# Side-chain swaps in a minibinder against a Sphingomicrobium DUF192 protein

The target is a DUF192 domain-containing protein from Sphingomicrobium.

Target sequence: MVSHLAFALALLVQDAPTYLGGDQRWAAFRTNDGRCEARGRAWRVLPDSQQERQPMMRFIFEAGENPYVHINMRRLLPTQARVMLVIDDVPFVLEGTGRNAYSGDAQAIDIMEALRSATKMRVTARDRTGTRFTDYYPLGGVPAAIDAAAAGCAD

Starting binder sequence: MMTNEELIEEAKELARKVLLKHDDDLSESELEKMVENMVKVGIKMKGEDNLDKVVEVFRKMEAD

Predicted structure:
Amino acid sequence: MVSHLAFALALLVQDAPTYLGGDQRWAAFRTNDGRCEARGRAWRVLPDSQQERQPMMRFIFEAGENPYVHINMRRLLPTQARVMLVIDDVPFVLEGTGRNAYSGDAQAIDIMEALRSATKMRVTARDRTGTRFTDYYPLGGVPAAIDAAAAGCAD
Amino acid sequence: MMTNEELIEEAKELARKVLLKHDDDLSESELEKMVENMVKVGIKMKGEDNLDKVVEVFRKMEAD
């Protein structure tokens, strides 16, 4: 049957996502749960002690499902928050709670289309104290990473 | 009751309130451009025959 060594190797492979490609500040991965993601971090770099707060955006693809956007927020949100994703002058309002924001039905398609020609992108919201905060994202490589993630899970 | 033109103007007014709540550093010209684009995206997402649904979504956003 499976040896302890073979079992340990299988666990190591299952923990690491598979790299699908990238370009500069955006990269695509296939995760162990069968999703494909294009991932990008905001310009703001947080100390290592705060890595769970690092603002990060993911475009998530799964076969047979609509793609969606997830944003890891730098600050905690109220339980029924609105998060504004602004691409050039086009605002998209996402639903947020805790440290997460998600796109609604089919919204990710319009977001990805806006990113094809975009020159700037920011995420803004109000934290639990009502104080506004904003994080800017690099756009170099985002179309290539999105395409790699979409192709990786097209089947 | 409301015409399509009235629904579009209501959506624009709601969008303005939502944008100013979350980004109060906008110039008037920036705000008006973003209002137009927010309404265009809302219409694209819900369909031109569903302007009442665009307004409904924006009212929920504004109320929060």

However plausible they seem, the structures and binding effects described here are computed predictions, not measurements.

## Histidine 22 to serine and aspartate 64 to asparagine

The first mutant changes histidine 22 to serine in the binder's first helix and aspartate 64 to asparagine at its C-terminus. The pair is predicted to destabilize the complex. Neither the starting binder nor the mutant has a reliable placement on the target, so contacts cannot explain the result. The starting binder remains the parent sequence, the best design so far, on which the next mutant is built.

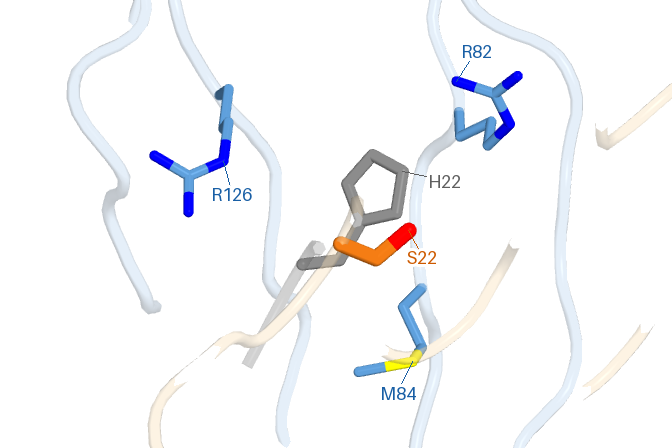
Histidine 22 to serine near target Arg82, Met84 and Arg126, with the old side chain in gray, the new one in orange and target residues in blue. The close-ups each come from a single predicted structure, whose polar contacts are dashed; only those that persist from model to model count as bonds in the text.

## Leucine 19 to tyrosine and aspartate 64 to asparagine

Combining leucine 19 to tyrosine, in helix 1, with aspartate 64 to asparagine is predicted to destabilize the complex. Again there is no dependable binding geometry to interpret. Both mutants so far share Asn64, but that swap is not tested alone and cannot be assigned the blame. The parent sequence stands.

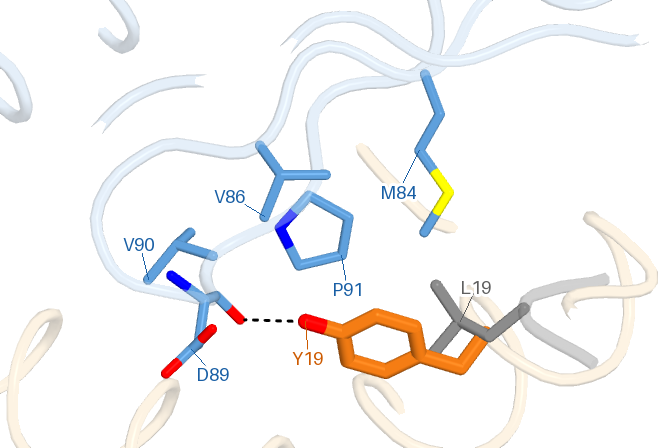
Leucine 19 to tyrosine beside target Met84, Val86, Asp89, Val90 and Pro91.

## Methionine 34 to leucine

In helix 2, methionine 34 to leucine is predicted to destabilize the complex. Leucine keeps the position hydrophobic while replacing a flexible side chain with a branched one. With the docking uncertain for both versions, no structural cause can be given, and Met34 stays.

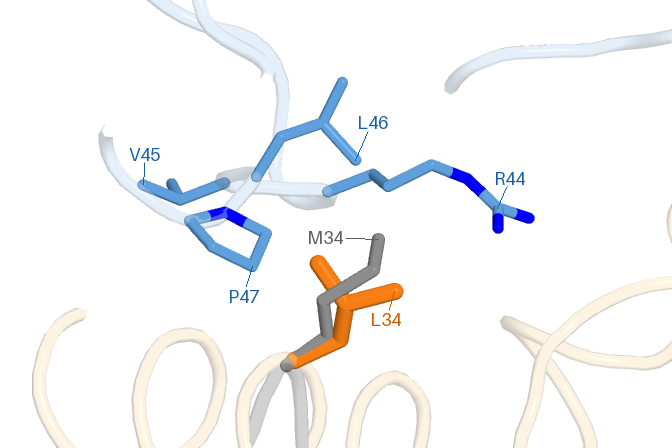
Methionine 34 to leucine, with the parent binder superimposed on the mutant's pose, near target Arg44, Val45, Leu46 and Pro47.

## Methionine 45 to glutamine

Changing methionine 45 to glutamine, also in helix 2, is predicted to stabilize the complex. The binder now takes up a well-defined position, in which Gln45 forms a hydrogen bond to Asp110 on a target helix. Glutamine has about the reach of methionine, but its amide can donate a hydrogen bond to a carboxylate, which probably makes it the better neighbor for this acidic residue. The mutant becomes the parent sequence.

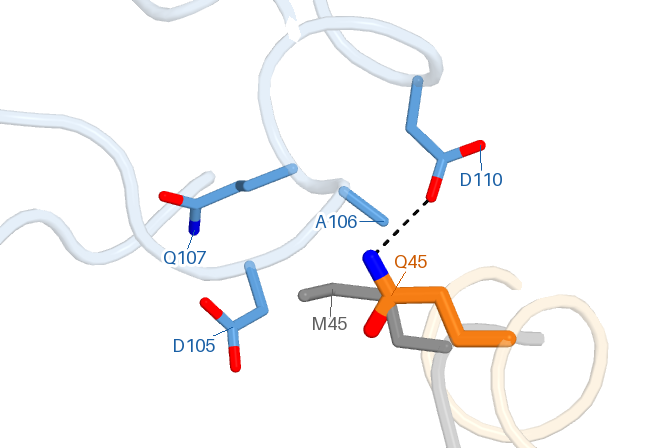
Methionine 45 to glutamine beside target Asp105, Ala106, Gln107 and Asp110.

## Leucine 19 to arginine and asparagine 37 to leucine

This mutant joins leucine 19 to arginine in helix 1 with asparagine 37 to leucine in helix 2, and it is predicted to destabilize the complex severely. In the parent, Leu19 rests against target Met84 and Pro91, while Asn37 hydrogen-bonds to the backbone of target Asp89 and touches Val90. The mutant no longer docks convincingly. Arginine brings a charge to a nonpolar patch and leucine cannot make the amide's hydrogen bond, so either swap could be responsible. Neither is kept.

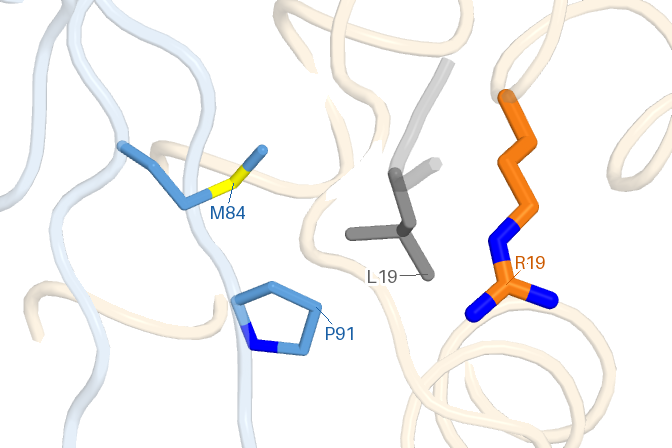
Leucine 19 to arginine, with the mutant superimposed on the parent's pose, beside target Met84 and Pro91.

## Histidine 22 to glutamate and valine 41 to asparagine

Together, histidine 22 to glutamate in helix 1 and valine 41 to asparagine in helix 2 are predicted to destabilize the complex strongly. The parent's His22 lies against target Arg82 and Met84 and hydrogen-bonds to the Arg82 backbone, and its Val41 contacts target Phe92 and Asp110. The mutant's placement is uncertain. Both swaps put more polar groups against partly nonpolar surfaces, where shedding water may be costly, but their effects cannot be separated. The parent sequence is retained.

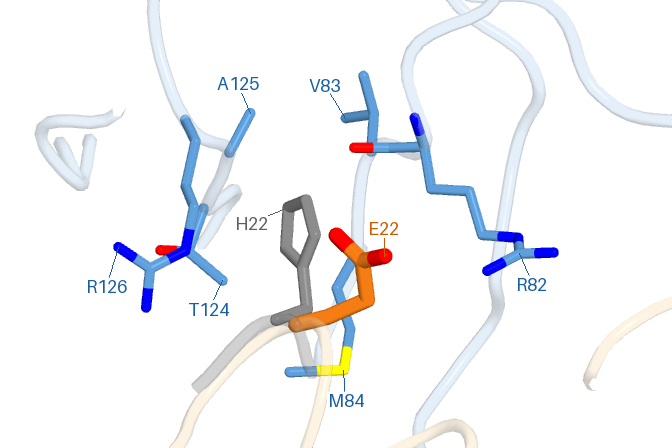
Histidine 22 to glutamate among target residues including Arg82, Met84, Thr124 and Arg126.

## Glutamine 45 to valine

A large destabilization of the complex is predicted for glutamine 45 to valine in helix 2. Valine cannot supply the hydrogen bond to target Asp110, and the binder loses its defined position. Both nonpolar residues tried here, methionine and valine, fare worse than glutamine, which supports the inference that the polar amide matters. Gln45 stays.

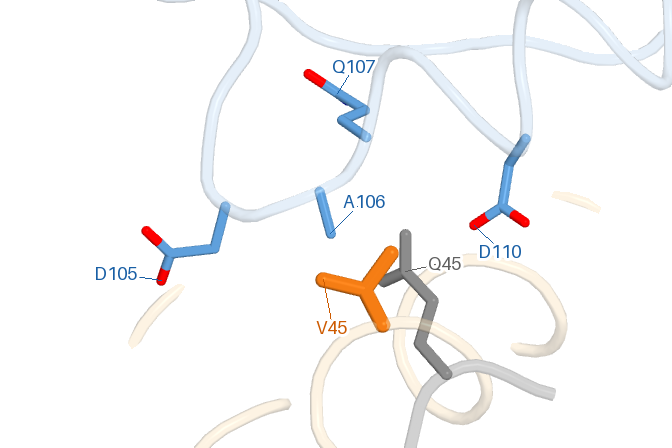
Glutamine 45 to valine beside target Asp105, Ala106, Gln107 and Asp110.

## Aspartate 25 to phenylalanine

In the loop after helix 1, aspartate 25 to phenylalanine is predicted to destabilize the complex greatly. Asp25 forms a salt bridge with Arg132 on a target strand, whereas the mutant has no trustworthy binding mode. Losing the charge pair is a likely cause, although a bulky ring might also disturb the loop. The swap is discarded.

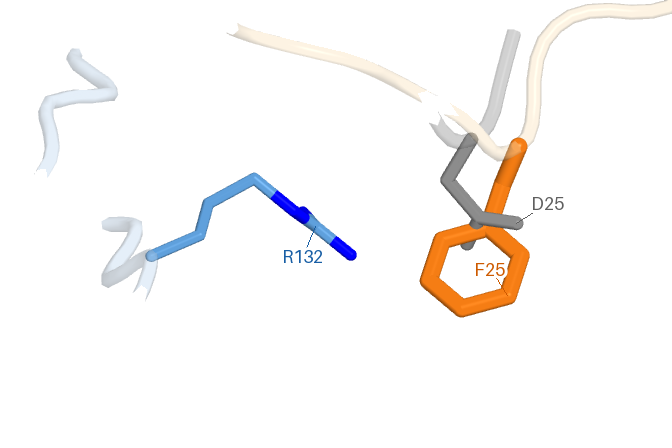
Aspartate 25 to phenylalanine beside target Arg132.

## Lysine 21 to glutamate

Lysine 21 to glutamate, a charge reversal in helix 1, is predicted to leave the stability of the complex essentially unchanged. Lys21 only grazes target Arg126, while Glu21 makes a salt bridge with target Arg82 and a backbone hydrogen bond to Arg126. Elsewhere, binder Lys60 loses its backbone hydrogen bond to Arg82. The gains and the loss may offset each other, so a new salt bridge need not improve a design. The parent sequence keeps Lys21.

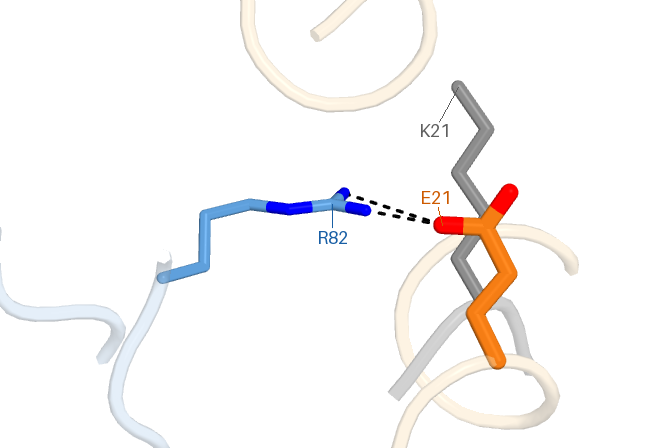
Lysine 21 to glutamate beside target Arg82.

## Valine 41 to methionine

The helix 2 swap of valine 41 to methionine is predicted to stabilize the complex. Met41 meets the same target residues as valine, Phe92 and Asp110, and the backbone hydrogen bond from binder Lys60 to target Arg82 disappears, so the contacts alone do not explain the gain. A longer, flexible hydrophobic side chain may fit the aromatic ring more closely, and methionine generally suits a helix better than valine or asparagine does. Met41 joins Gln45 in the parent sequence.

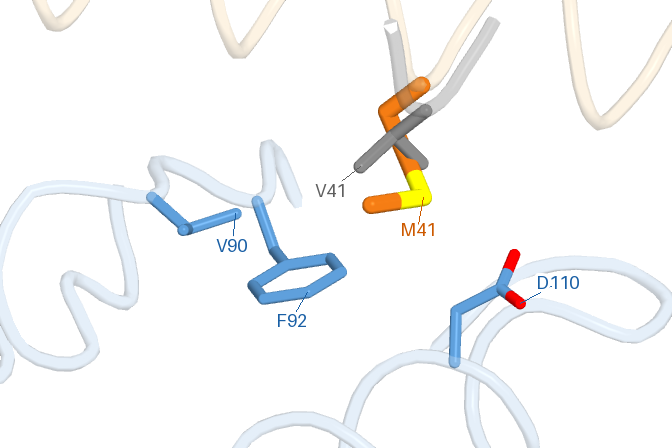
Valine 41 to methionine beside target Val90, Phe92 and Asp110.

## Lysine 44 to phenylalanine

One turn farther along helix 2, lysine 44 to phenylalanine is predicted to destabilize the complex sharply. Lys44 forms salt bridges with Asp110 and Glu113, neighbors on one face of a target helix. An uncharged ring cannot replace these interactions, which plausibly explains why the mutant finds no clear seat on the target. Lys44 is retained.

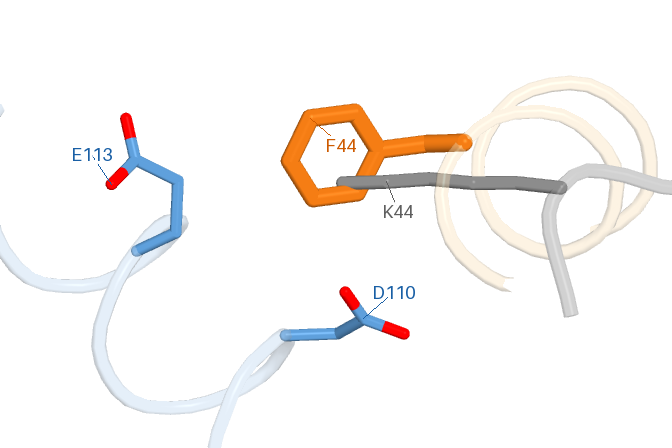
Lysine 44 to phenylalanine beside target Asp110 and Glu113.

## Aspartate 24 to tyrosine

Aspartate 24 to tyrosine, in the loop between helices 1 and 2, is predicted to be strongly destabilizing to the complex. Asp24 makes only glancing contact with target Arg132, yet the mutant cannot be placed reliably. So slight a contact does not account for the result. The aspartate may help shape the loop or complement the positive charge of nearby target arginines. It remains in the parent sequence.

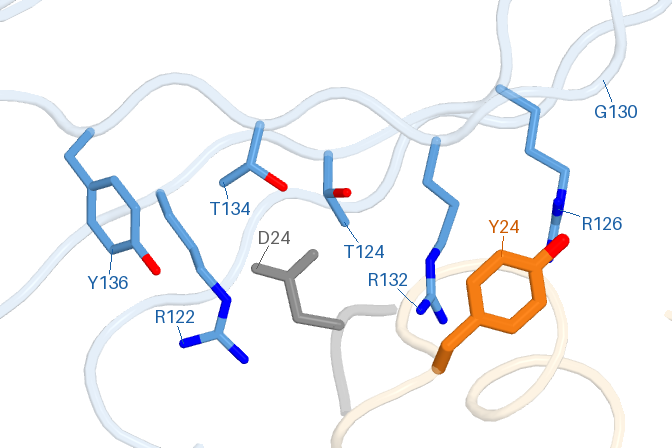
Aspartate 24 to tyrosine, with the mutant superimposed on the parent's pose, near target residues including Arg122, Thr124, Arg126 and Arg132.

## Leucine 20 to lysine and methionine 61 to isoleucine

Pairing leucine 20 to lysine in helix 1 with methionine 61 to isoleucine in helix 3 is predicted to stabilize the complex. Position 20 has no persistent contact with the target in either form. Met61 touches target Val93, and Ile61 keeps that contact while also leaning on target Arg82. The added packing could explain the gain, but Lys20 might contribute through the binder's own fold or charge, so neither swap can be credited alone. Both are carried forward.

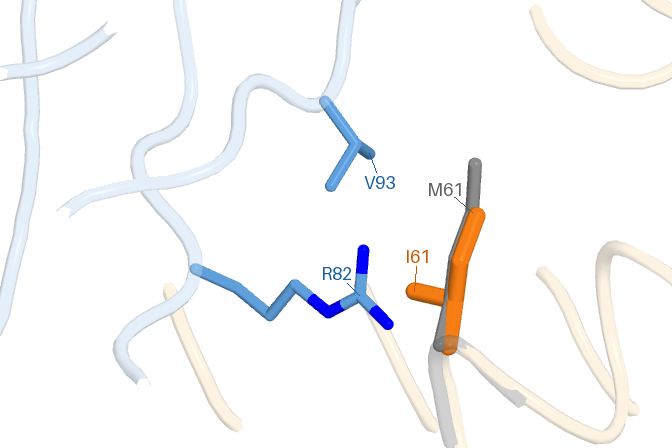
Methionine 61 to isoleucine beside target Arg82 and Val93.

## Lysine 44 to glutamate

Changing lysine 44 to glutamate in helix 2 is predicted to destabilize the complex by a wide margin. Lys44 lies against target Asp110 and pairs with the charges of both Asp110 and Glu113. Glu44 holds no lasting contact with the target, presumably because these carboxylates repel it. Taken with the phenylalanine mutant, this points to a need for positive charge here, and the lysine stays.

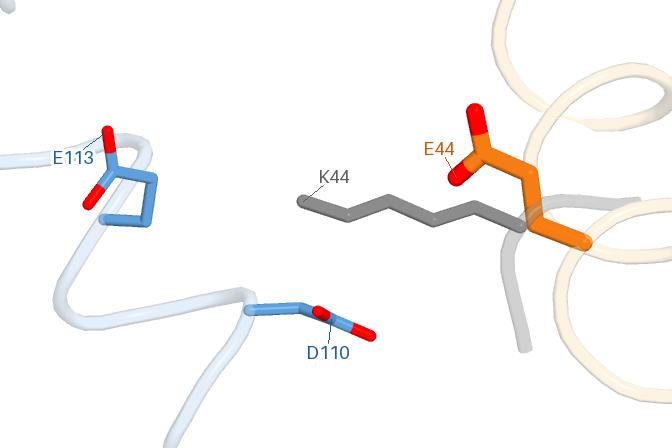
Lysine 44 to glutamate beside target Asp110 and Glu113.

## Lysine 21 to tyrosine

In helix 1, lysine 21 to tyrosine is predicted to destabilize the complex. In the current parent, Lys21 makes a backbone hydrogen bond to target Arg126. Tyr21 keeps it, adds one to target Arg132 and lies against Arg126, but binder Leu19 loses contact with target Met84. The ring may shift the helix unfavorably, though the contacts do not settle the cause. The parent sequence is unchanged.

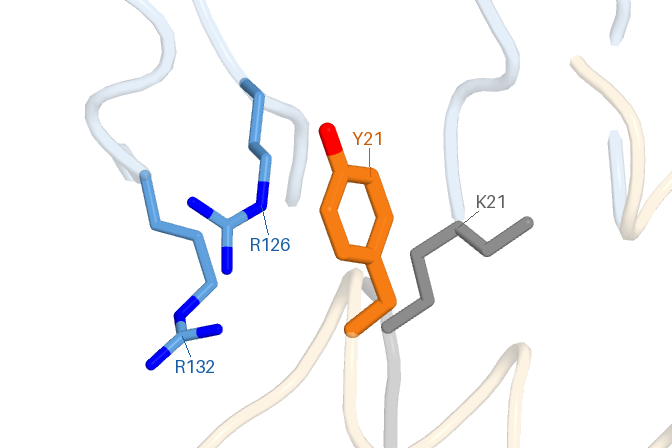
Lysine 21 to tyrosine beside target Arg126 and Arg132.

## Histidine 22 to leucine

Histidine 22 to leucine, in helix 1, is predicted to stabilize the complex greatly. His22 contacts target Arg82 and Met84, and Leu22 reaches Val93 as well. These strand residues, including the aliphatic stem of the arginine, offer a largely nonpolar surface that probably suits leucine better. The serine and glutamate mutants agree with this reading, although each carries a second swap.

Other binder contacts rearrange. Met34 gains contact with target Met84 as Leu19 loses it, Asp23 settles against target Arg132 and gives up a salt bridge with Arg122, and Ile61 parts from target Val93. The mutant becomes the parent sequence.

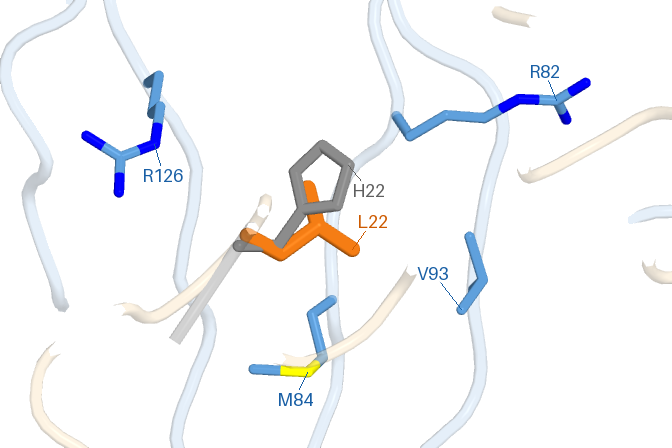
Histidine 22 to leucine beside target Arg82, Met84, Val93 and Arg126.

## The resulting design

The best design of the series carries leucine 20 to lysine, histidine 22 to leucine, valine 41 to methionine, methionine 45 to glutamine and methionine 61 to isoleucine. It is predicted to form a far more stable complex than the starting binder, and its interface is modelled with confidence.

Final binder sequence: MMTNEELIEEAKELARKVLKKLDDDLSESELEKMVENMVKMGIKQKGEDNLDKVVEVFRKIEAD

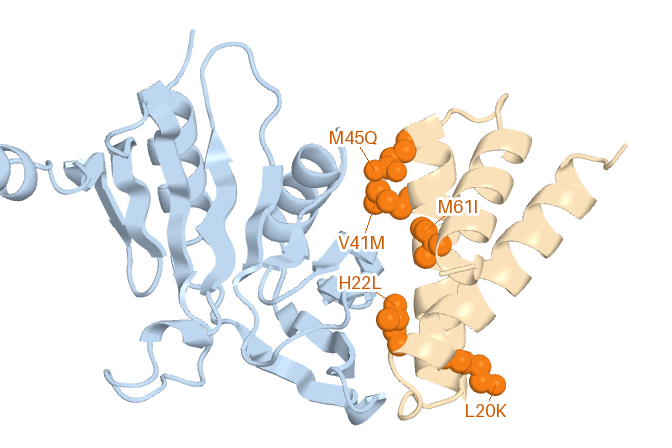
The whole final complex, with the target in pale blue, the binder in pale orange and the side chains that differ from the start as orange spheres.

## What this target wants from a binder

The predictions favor hydrophobic side chains against the target's strands. The clearest cases are leucine at binder position 22, against target Arg82, Met84 and Val93, and methionine at position 41, against target Phe92. Binder Leu19, Met34 and Met38 gather around target Pro91, Ile61 rests on Arg82, and Asn37 hydrogen-bonds to the Asp89 backbone, though their individual contributions are less certain.

Around this patch, the predictions favor complementary polar groups. The target's acidic helix is best matched by lysine at binder position 44, bridging Asp110 and Glu113, and by a hydrogen-bond donor, glutamine, at position 45. Target Arg126 and Arg132 are matched by the binder's acidic loop, Asp23 to Asp25.

The predictions argue against aromatic residues at binder positions 21, 24 and 25, removal or reversal of the charge at 44, and nonpolar residues at 45. More tentatively, since the evidence comes from paired swaps, they also disfavor more polar or charged side chains at 19, 22 and 41. Extra contacts are not enough in themselves: both swaps at position 21 add some, and neither is predicted to stabilize the complex.